The target was a YafO family toxin from a type II toxin-antitoxin system of Pseudomonas.

Target sequence: MIEISPFFDNAFDLSDHTEQSFRDALVLLFQSYIQSHGHKLAGRDAPYHRPPNTVVTDVCLRHVHLSPLQPDKGARLQWKRNRTSDRCLVYARSTCKHHLLIAYMNDGAHSQAQDYDYLKALATIAEKWLHKNNLFADTDPVF

Starting minibinder sequence: NDLNLTPAEVRRNAILAGKAKELLKSAQEIVKDLKKFHKEFPGLTSQQDVERTEDLQKRAEGIEALLKKYDKKVAARKAAQ

Structure prediction before any mutation:
């Protein structure tokens, strides 16, 4: 099961048809990524490790990097070598492989990962989703 | 609404539409491969797998329709220059 949090839509101006199309394309990418166990436009996938001993690590809040939109030479090399970028999807995964897509970070995803109050807010969405559905967080670090 | 866009908004929409098209094409390839796998290996395919793949296809068709509308608006704007 794959669900989309209402919070996900906060990243977009959905009155704009182009932003609606882009939002829907990101959801389709995520669904394809989960269903096929990968996607050529998705990169490194890992849980957040900071801040430790918080709801962020307790729910094993995950992120997956996305290919950059308009990369300079350095960003192209970073993507080619490491499959990392400043764009990511933030999501939760249960032990029974249910998934919740929570947020899109369009630019400055590295800086946002250092905003611990923001990460805790996203992780709280994941925690409530797990509790509502009687699910347990999948803590396996492997995608 | 499109006639009132600033040059910056036009450029931003072109970037987003281009990326959405890239994502759509990649997802369509995955849907095609999943359908081929389901036909070739029905014993490894649940009904839920089939339904989820059909749902992905339906969502891809919706995105494609929105992008076709966008392309028509771009063509109309260029013709009006």
């Amino acid at each position: 099961m794959i669900e989309i949090s209402p919070f996900f839509d906060n990243a977009f101006d959905l009155s704009d048809h182009t932003e609606q199309s882009f939002r829907d394309a990101l959801v389709l990418l995520f669904q394809s990524y989960i269903q096929s166990h990968g996607h050529k436009l998705a990169g490194r996938d890992a849980p957040y490790h900071r801040p430790p001993n918080t709801v962020v690590t307790d729910v094993c809040l995950r992120h997956v990097h996305l290919s950059p939109l308009q990369p300079d030479k350095g960003a192209r090399l970073q993507w080619k070598r490491n499959r990392t970028s400043d764009r990511c999807l933030v999501y939760a995964r249960s032990t029974c492989k249910h998934h919740l897509l929570i947020a899109y970070m369009n630019d400055g995803a590295h800086s946002q990962a250092q905003d611990y109050d923001y990460l805790k807010a996203l992780a709280t969405i994941a925690e409530k989703w797990l509790h509502k559905n009687n699910l347990f967080a999948d803590t396996d670090p492997v995608f | 609404n499109d006639l009132n866009l600033t040059p910056a908004e036009v450029r931003r929409n072109a970037i987003l539409a281009g990326k959405a098209k890239e994502l759509l094409k990649s997802a369509q390839e995955i849907v095609k491969d999943l359908k081929k796998f389901h036909k070739e290996f029905p014993g490894l395919t649940s009904q839920q797998d089939v339904e989820r793949t059909e749902d992905l296809q339906k969502r891809a068709e919706g995105i494609e329709a929105l992008l076709k509308k966008y392309d028509k608006k771009v063509a109309a704007r260029k013709a009006a220059q």

Every structure and every effect of an edit described here was predicted by computation, and none was measured.

## Variant 1: Leu23→Ile

In predicted binding, the Leu23→Ile variant far outperformed the starting design. The start could not be placed on the target with confidence, so we have no leucine contacts to compare. Ile23, in the binder's first helix, settled against the target's Ala25, Leu29 and Leu41. Isoleucine branches closer to the backbone than leucine, and that shape may have fitted this hydrophobic patch better. This variant became the parent, the design on which further edits were made.

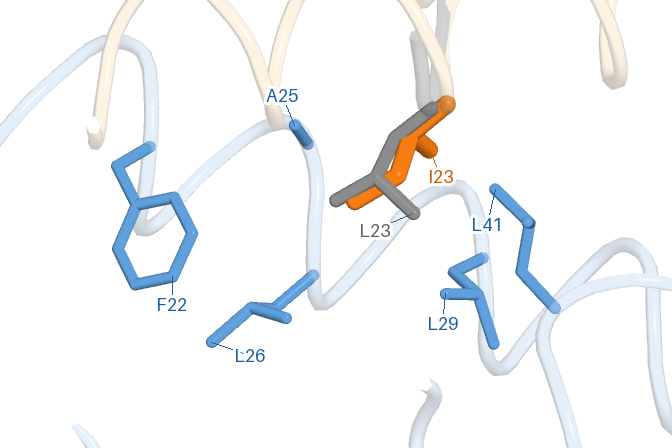
Leu23→Ile, with the old side chain in gray, the new one in orange, and target residues including Ala25, Leu29 and Leu41 in blue. Only one of the repeated predictions is pictured each time, with dashes for its possible hydrogen bonds; only those that persist from model to model count as bonds in the text.

## Variant 2: Lys19→Tyr

The predicted effect of Lys19→Tyr on binding was strongly positive. In the first helix, the lysine had touched the target's Phe22 and Leu69 and hydrogen-bonded to Ser67 and the Pro68 backbone, but its positive charge sat near that of the target's Arg87. Tyrosine lay against the target's Phe22, Leu41, Ser67, Leu69 and Arg87, with hydrogen bonds to Arg87 and the Ser67 backbone. The ring probably filled the site better while removing a repulsion. This became the parent.

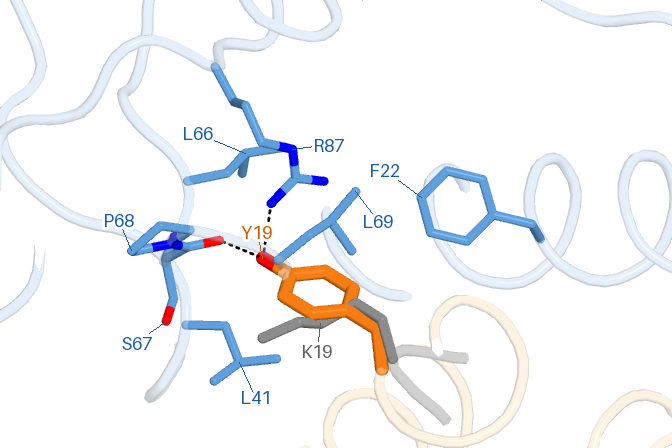
Lys19→Tyr among target residues including Phe22, Leu41, Ser67, Leu69 and Arg87.

## Variant 3: Asp2→Asn/Arg12→Asn/Phe41→Asn/Lys69→Arg

For Asp2→Asn/Arg12→Asn/Phe41→Asn/Lys69→Arg, computed affinity was greatly diminished versus the parent. The binder's Arg12, in the first helix, had formed salt bridges with the target's Asp16 and Glu19, and asparagine reached neither. Binder positions 2 and 41, in loops, and 69, in the second helix, made no lasting target contact before or after. The lost bridges were the most visible change, but that did not make them the cause, since the edits came together. The parent stayed.

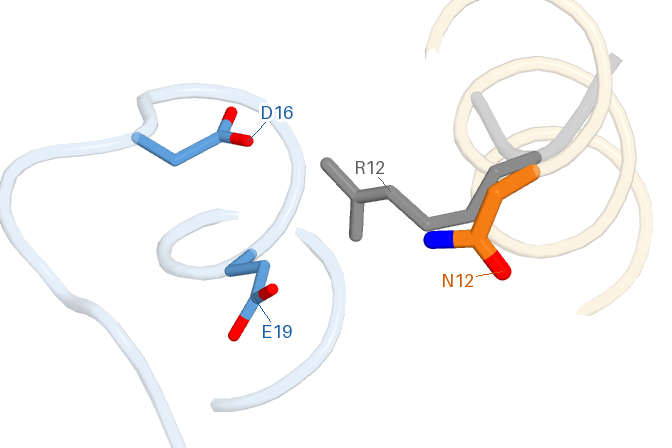
Arg12→Asn beside the target's Asp16 and Glu19.

## Variant 4: Ile23→Gln

Following Ile23→Gln, the modelled complex showed severely impaired binding. In the parent, Ile23 nestled among the target's Ala25, Leu26, Leu28 and Leu29. Glutamine hydrogen-bonded to the target's His39 but lost Leu26 and Leu28, and the binder's Tyr19 let go of the target's Ser67. Placing a polar amide in this greasy patch probably cost more than a hydrogen bond could repay. Isoleucine was retained.

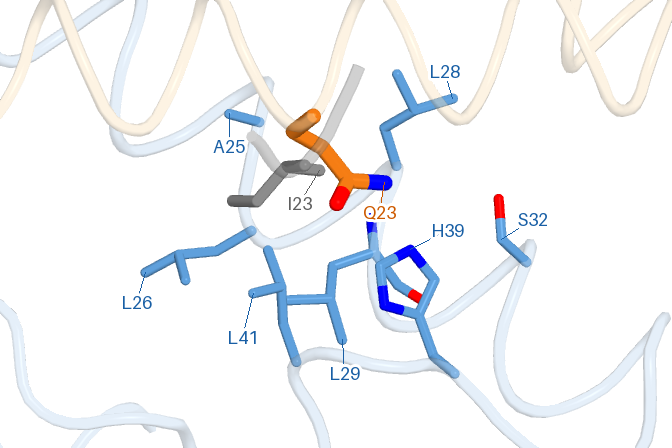
Ile23→Gln with target residues including Ala25, Leu26, Leu28, Leu29 and His39.

## Variant 5: Arg52→Asp

With Arg52→Asp, the binder was expected to hold the target much as before. This second-helix arginine had only grazed the target's Met1 and Gln35, and aspartate only grazed Gln35. Even a reversal of charge apparently mattered little so near the edge of the interface. The parent was unchanged.

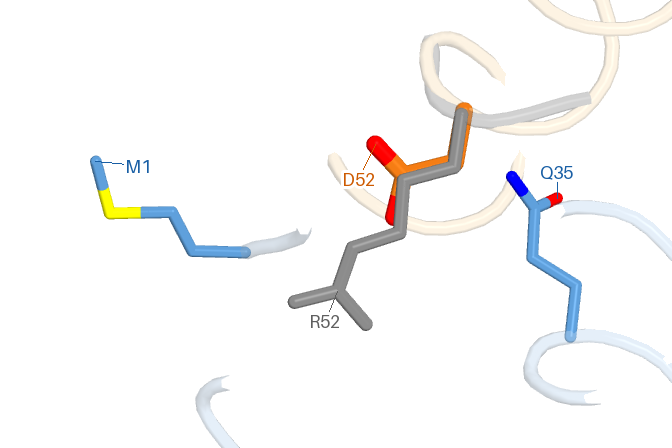
Arg52→Asp near the target's Met1 and Gln35.

## Variant 6: Ser26→Gly/Arg52→Asp/Ile63→Val/Lys69→Glu

Introducing Ser26→Gly/Arg52→Asp/Ile63→Val/Lys69→Glu was predicted to raise binding. In the first helix, Ser26 had rested on the target's His39 and hydrogen-bonded to its Lys40 backbone. Glycine only brushed them, while the binder's Glu22 gained a salt bridge to that lysine.

In the second helix, Val63 kept isoleucine's contacts with the target's Asp24, Ala25 and Leu28. The Asp52 backbone hydrogen-bonded to the target's Gln35, and Glu69 to the target's His17, where lysine had found no stable partner. These polar contacts may have helped, though no single edit could be credited. All four were carried into the new parent.

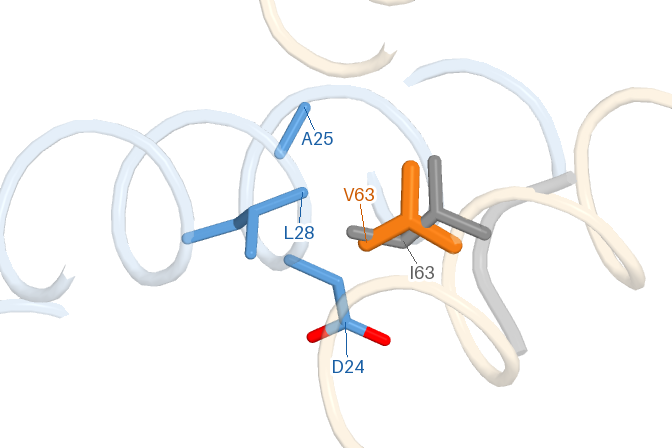
Ile63→Val against the target's Asp24, Ala25 and Leu28.

## Variant 7: Tyr19→Val/Ala20→Phe/Leu34→Asp/Tyr70→Leu

The Tyr19→Val/Ala20→Phe/Leu34→Asp/Tyr70→Leu variant fell far short of the parent in predicted binding. Valine lost the tyrosine's hydrogen bonds and scarcely reached the target's Leu41 and Leu69. Next door, Phe20 pressed against the target's Ser21, Phe22 and Ala25, where alanine had made little contact. Binder positions 34 and 70, in the first and second helices respectively, remained marginal. Emptying the tyrosine's site was a plausible cause, although the other edits could have contributed. None was kept.

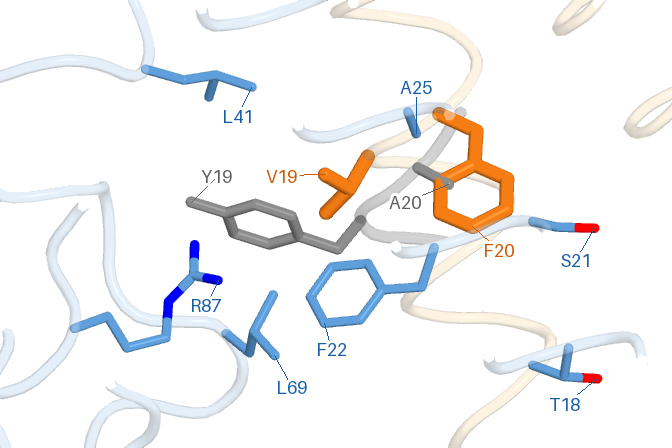
Tyr19→Val/Ala20→Phe with target residues including Ser21, Phe22, Ala25, Leu41, Leu69 and Arg87.

## Variant 8: Leu34→His

The computed effect of Leu34→His on binding was neutral. Late in the first helix, leucine had skimmed the target's Gln35, whereas histidine leaned on its Ser36. The binder's Ile30 lost touch with the target's His39, and the binder's Lys73 reached the target's His17. This looked like an even exchange at the rim, and the parent stood.

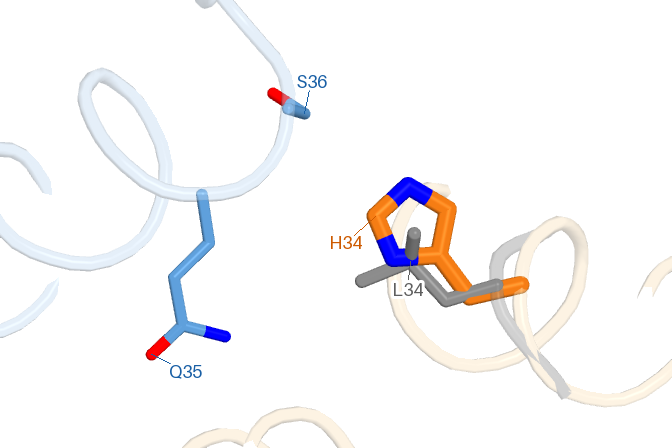
Leu34→His beside the target's Gln35 and Ser36.

## Variant 9: Phe37→Glu

Phe37→Glu retained about the parent's predicted affinity. Neither residue at this first-helix position made a persistent target contact, which probably explained why swapping an aromatic ring for an acid did so little. The edit was not carried forward.

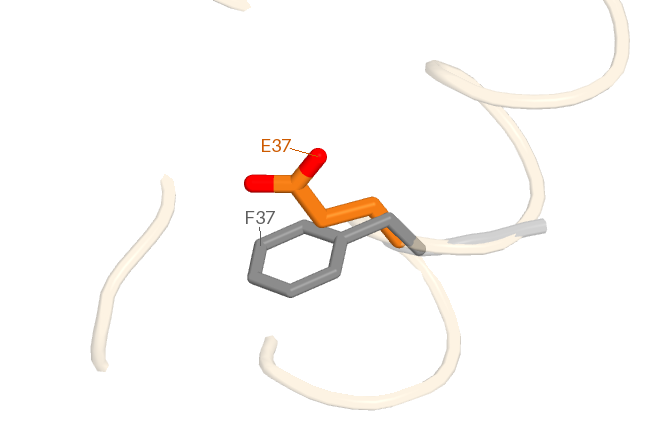
Phe37→Glu, with no target residue close enough to be drawn.

## Variant 10: Asp55→Ser

Following Asp55→Ser, the complex showed essentially unchanged predicted binding. From the second helix, both aspartate and serine hydrogen-bonded to the target's Gln31. A small hydroxyl seemed to serve as well as a carboxylate, suggesting that the charge was dispensable. The parent kept Asp55.

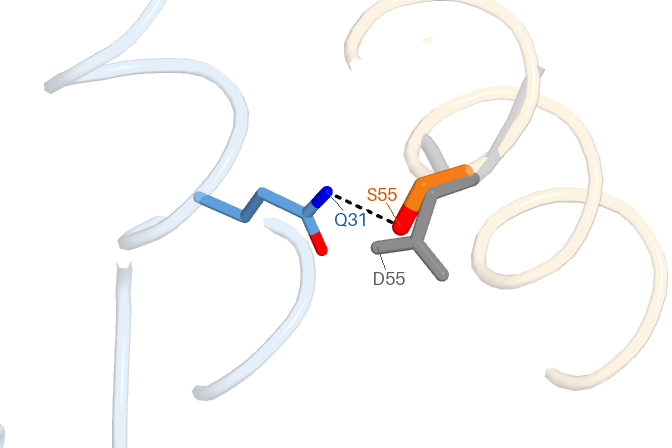
Asp55→Ser next to the target's Gln31.

## Variant 11: Leu56→Ile

With Leu56→Ile, the binder was predicted to bind about as avidly as before. Both side chains lay along the target's Gln31, Ser32 and Gln35, although the binder's neighbouring Asp52 and Asp55 lost their hydrogen bonds. This polar surface opposite the second helix seemed indifferent to where the side chain branched. Leucine stayed.

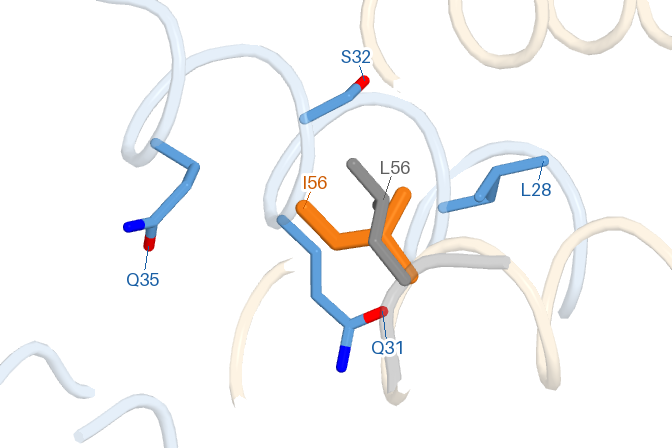
Leu56→Ile facing the target's Leu28, Gln31, Ser32 and Gln35.

## Variant 12: Arg12→Asn/Leu16→Phe/Arg59→Lys/Glu69→Lys

Introducing Arg12→Asn/Leu16→Phe/Arg59→Lys/Glu69→Lys lowered predicted binding. In the first helix, Asn12 lacked the salt bridges to the target's Asp16 and Glu19, while Phe16 kept leucine's contacts with the target's Thr18, Phe22 and Leu69. In the second, Lys59 still touched the target's Val27 and hydrogen-bonded to Gln31 but lost Leu28, and the binder's Lys69 gave up the bond to the target's His17. Small losses may have added up, but the contacts singled out no cause. The parent was retained.

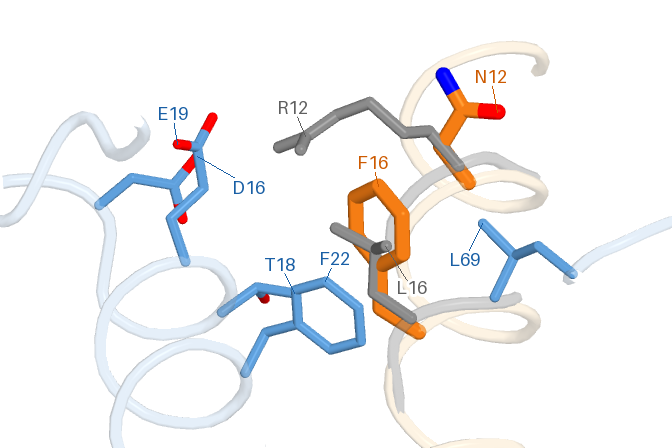
Arg12→Asn/Leu16→Phe with the target's Asp16, Thr18, Glu19, Phe22 and Leu69.

## Variant 13: Tyr19→Leu/Glu22→Asp/Leu34→His/Leu66→Asp

In modelled binding, the Tyr19→Leu/Glu22→Asp/Leu34→His/Leu66→Asp variant underperformed the parent. Leu19 kept only the target's Phe22 and Leu69 from tyrosine's partners, and the shorter Asp22 lost the salt bridge to the target's Lys40. In the second helix, Leu66 had rested on the target's Ser21 and Asp24, so aspartate there brought two negative charges together. Any of these could have hurt. The binder's His34, again touching the target's Ser36, had been neutral alone. The variant was set aside.

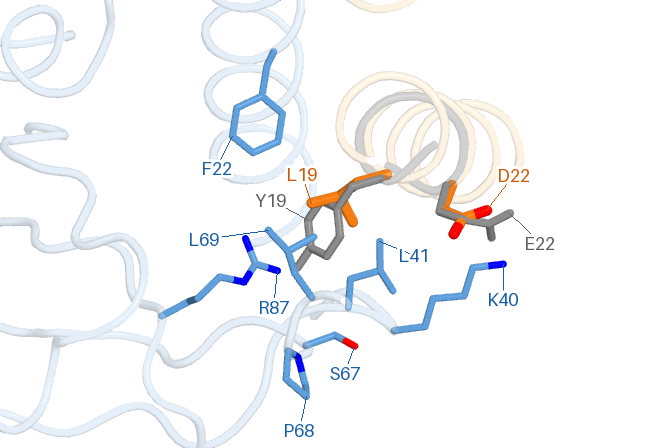
Tyr19→Leu/Glu22→Asp with target residues including Phe22, Lys40, Leu41, Leu69 and Arg87.

## Variant 14: Leu16→Lys

The effect of Leu16→Lys on predicted binding was neutral. Leucine had contacted the target's Thr18, Phe22 and Leu69. Lysine kept Phe22, presumably through its hydrocarbon stem, and took over the salt bridge to the target's Glu19 from the binder's Arg12. The new bridge thus replaced an existing one, which may be why nothing was gained. Leu16 remained.

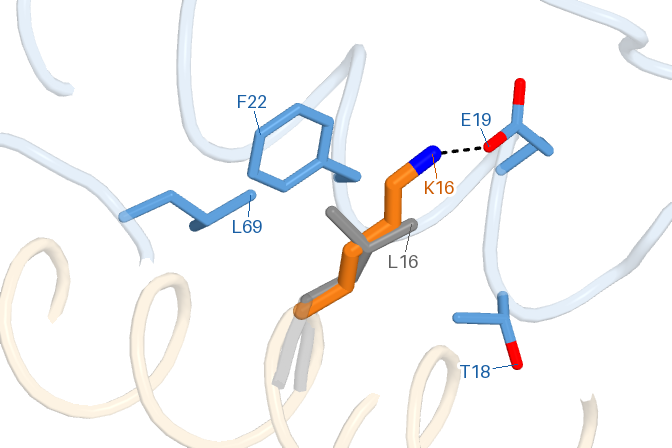
Leu16→Lys among the target's Thr18, Glu19, Phe22 and Leu69.

## Variant 15: Glu69→Tyr

For Glu69→Tyr, computed affinity stayed near the parent's. Glutamate had hydrogen-bonded to the target's His17, and tyrosine lay against that same histidine. One kind of contact apparently stood in for the other, or neither contributed much. The parent kept glutamate.

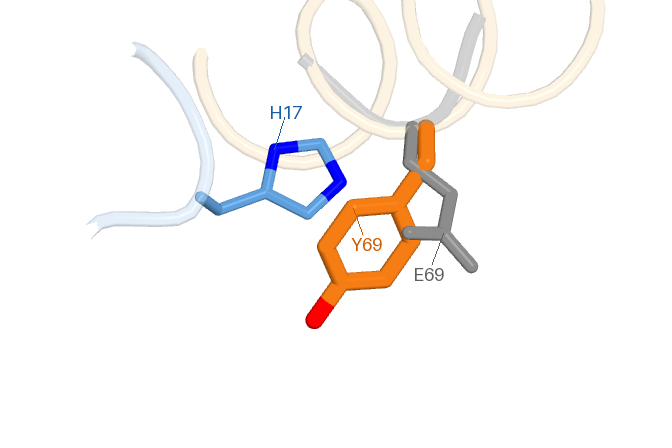
Glu69→Tyr beside the target's His17.

## Variant 16: Leu56→Ala

Following Leu56→Ala, the modelled complex bound about as well as the parent. Alanine still touched the target's Gln31 but no longer reached Ser32 or Gln35. Among other shifts, the binder's Leu34 and Thr53 picked up contacts with the target's Gln35, perhaps compensating for the missing bulk. The edit was not adopted.

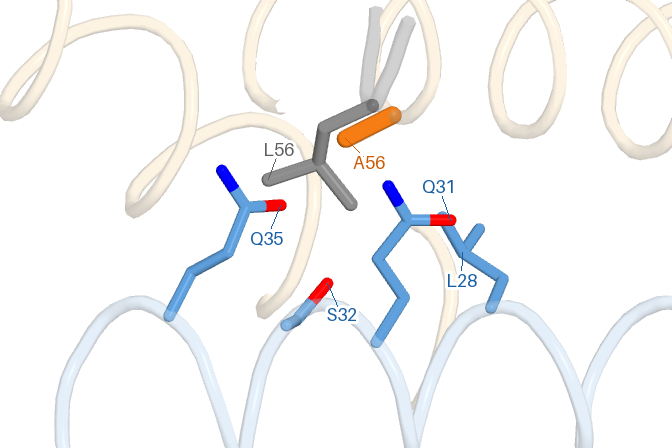
Leu56→Ala opposite the target's Leu28, Gln31, Ser32 and Gln35.

## Variant 17: Arg12→Gly

With Arg12→Gly, the binder was expected to bind much as before. Glycine lost the salt bridges to the target's Asp16 and Glu19 and put nothing in their place. Such bridges often contribute little when water competes for the charges, as may have happened here. Their loss alone was therefore unlikely to explain variants 3 and 12. The parent stayed.

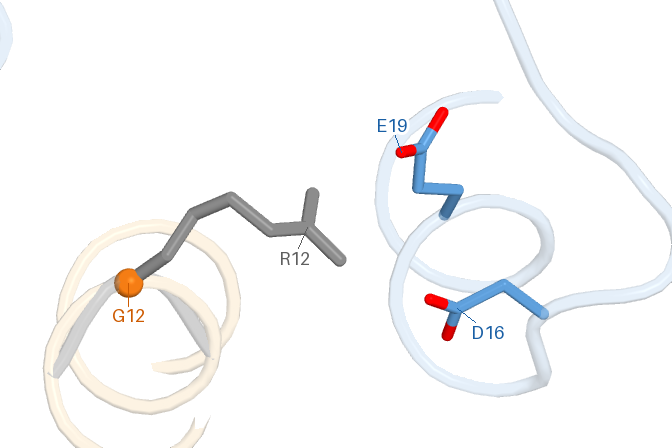
Arg12→Gly near the target's Asp16 and Glu19.

## What this target wanted

The best design overall was variant 6, with far better predicted binding than the start and a confidently modelled interface. It carried Lys19→Tyr/Leu23→Ile/Ser26→Gly/Arg52→Asp/Ile63→Val/Lys69→Glu.

Final sequence: NDLNLTPAEVRRNAILAGYAKEILKGAQEIVKDLKKFHKEFPGLTSQQDVEDTEDLQKRAEGVEALLKEYDKKVAARKAAQ

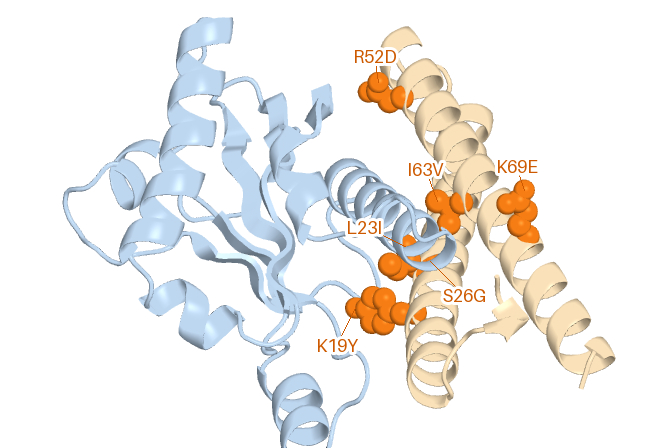
The whole final complex, with the target in pale blue, the binder in pale orange, and side chains that differ from the start as orange spheres.

Above all, the predictions favored two anchors on the binder's first helix. One was isoleucine at 23, a branched hydrophobic side chain for the target's Ala25, Leu26, Leu28 and Leu29. The other was tyrosine at 19, offering a ring to the target's Phe22, Leu41 and Leu69 and hydrogen bonds to its Ser67 backbone and Arg87.

On the second helix, Arg59, Val63 and Leu66 covered the target's helix from Ser21 to Gln31, although none was varied alone. The binder's Gly26, Asp52, Val63 and Glu69 were favored as a group. Binder positions 12, 16, 34, 37, 52, 55, 56 and 69 tolerated the single edits tried.

The predictions argued against leucine or polar glutamine at binder position 23, and against lysine at 19. Less directly, because the edits came in combinations, they also discouraged smaller aliphatic residues at 19 and an acid at 66 facing the target's Asp24.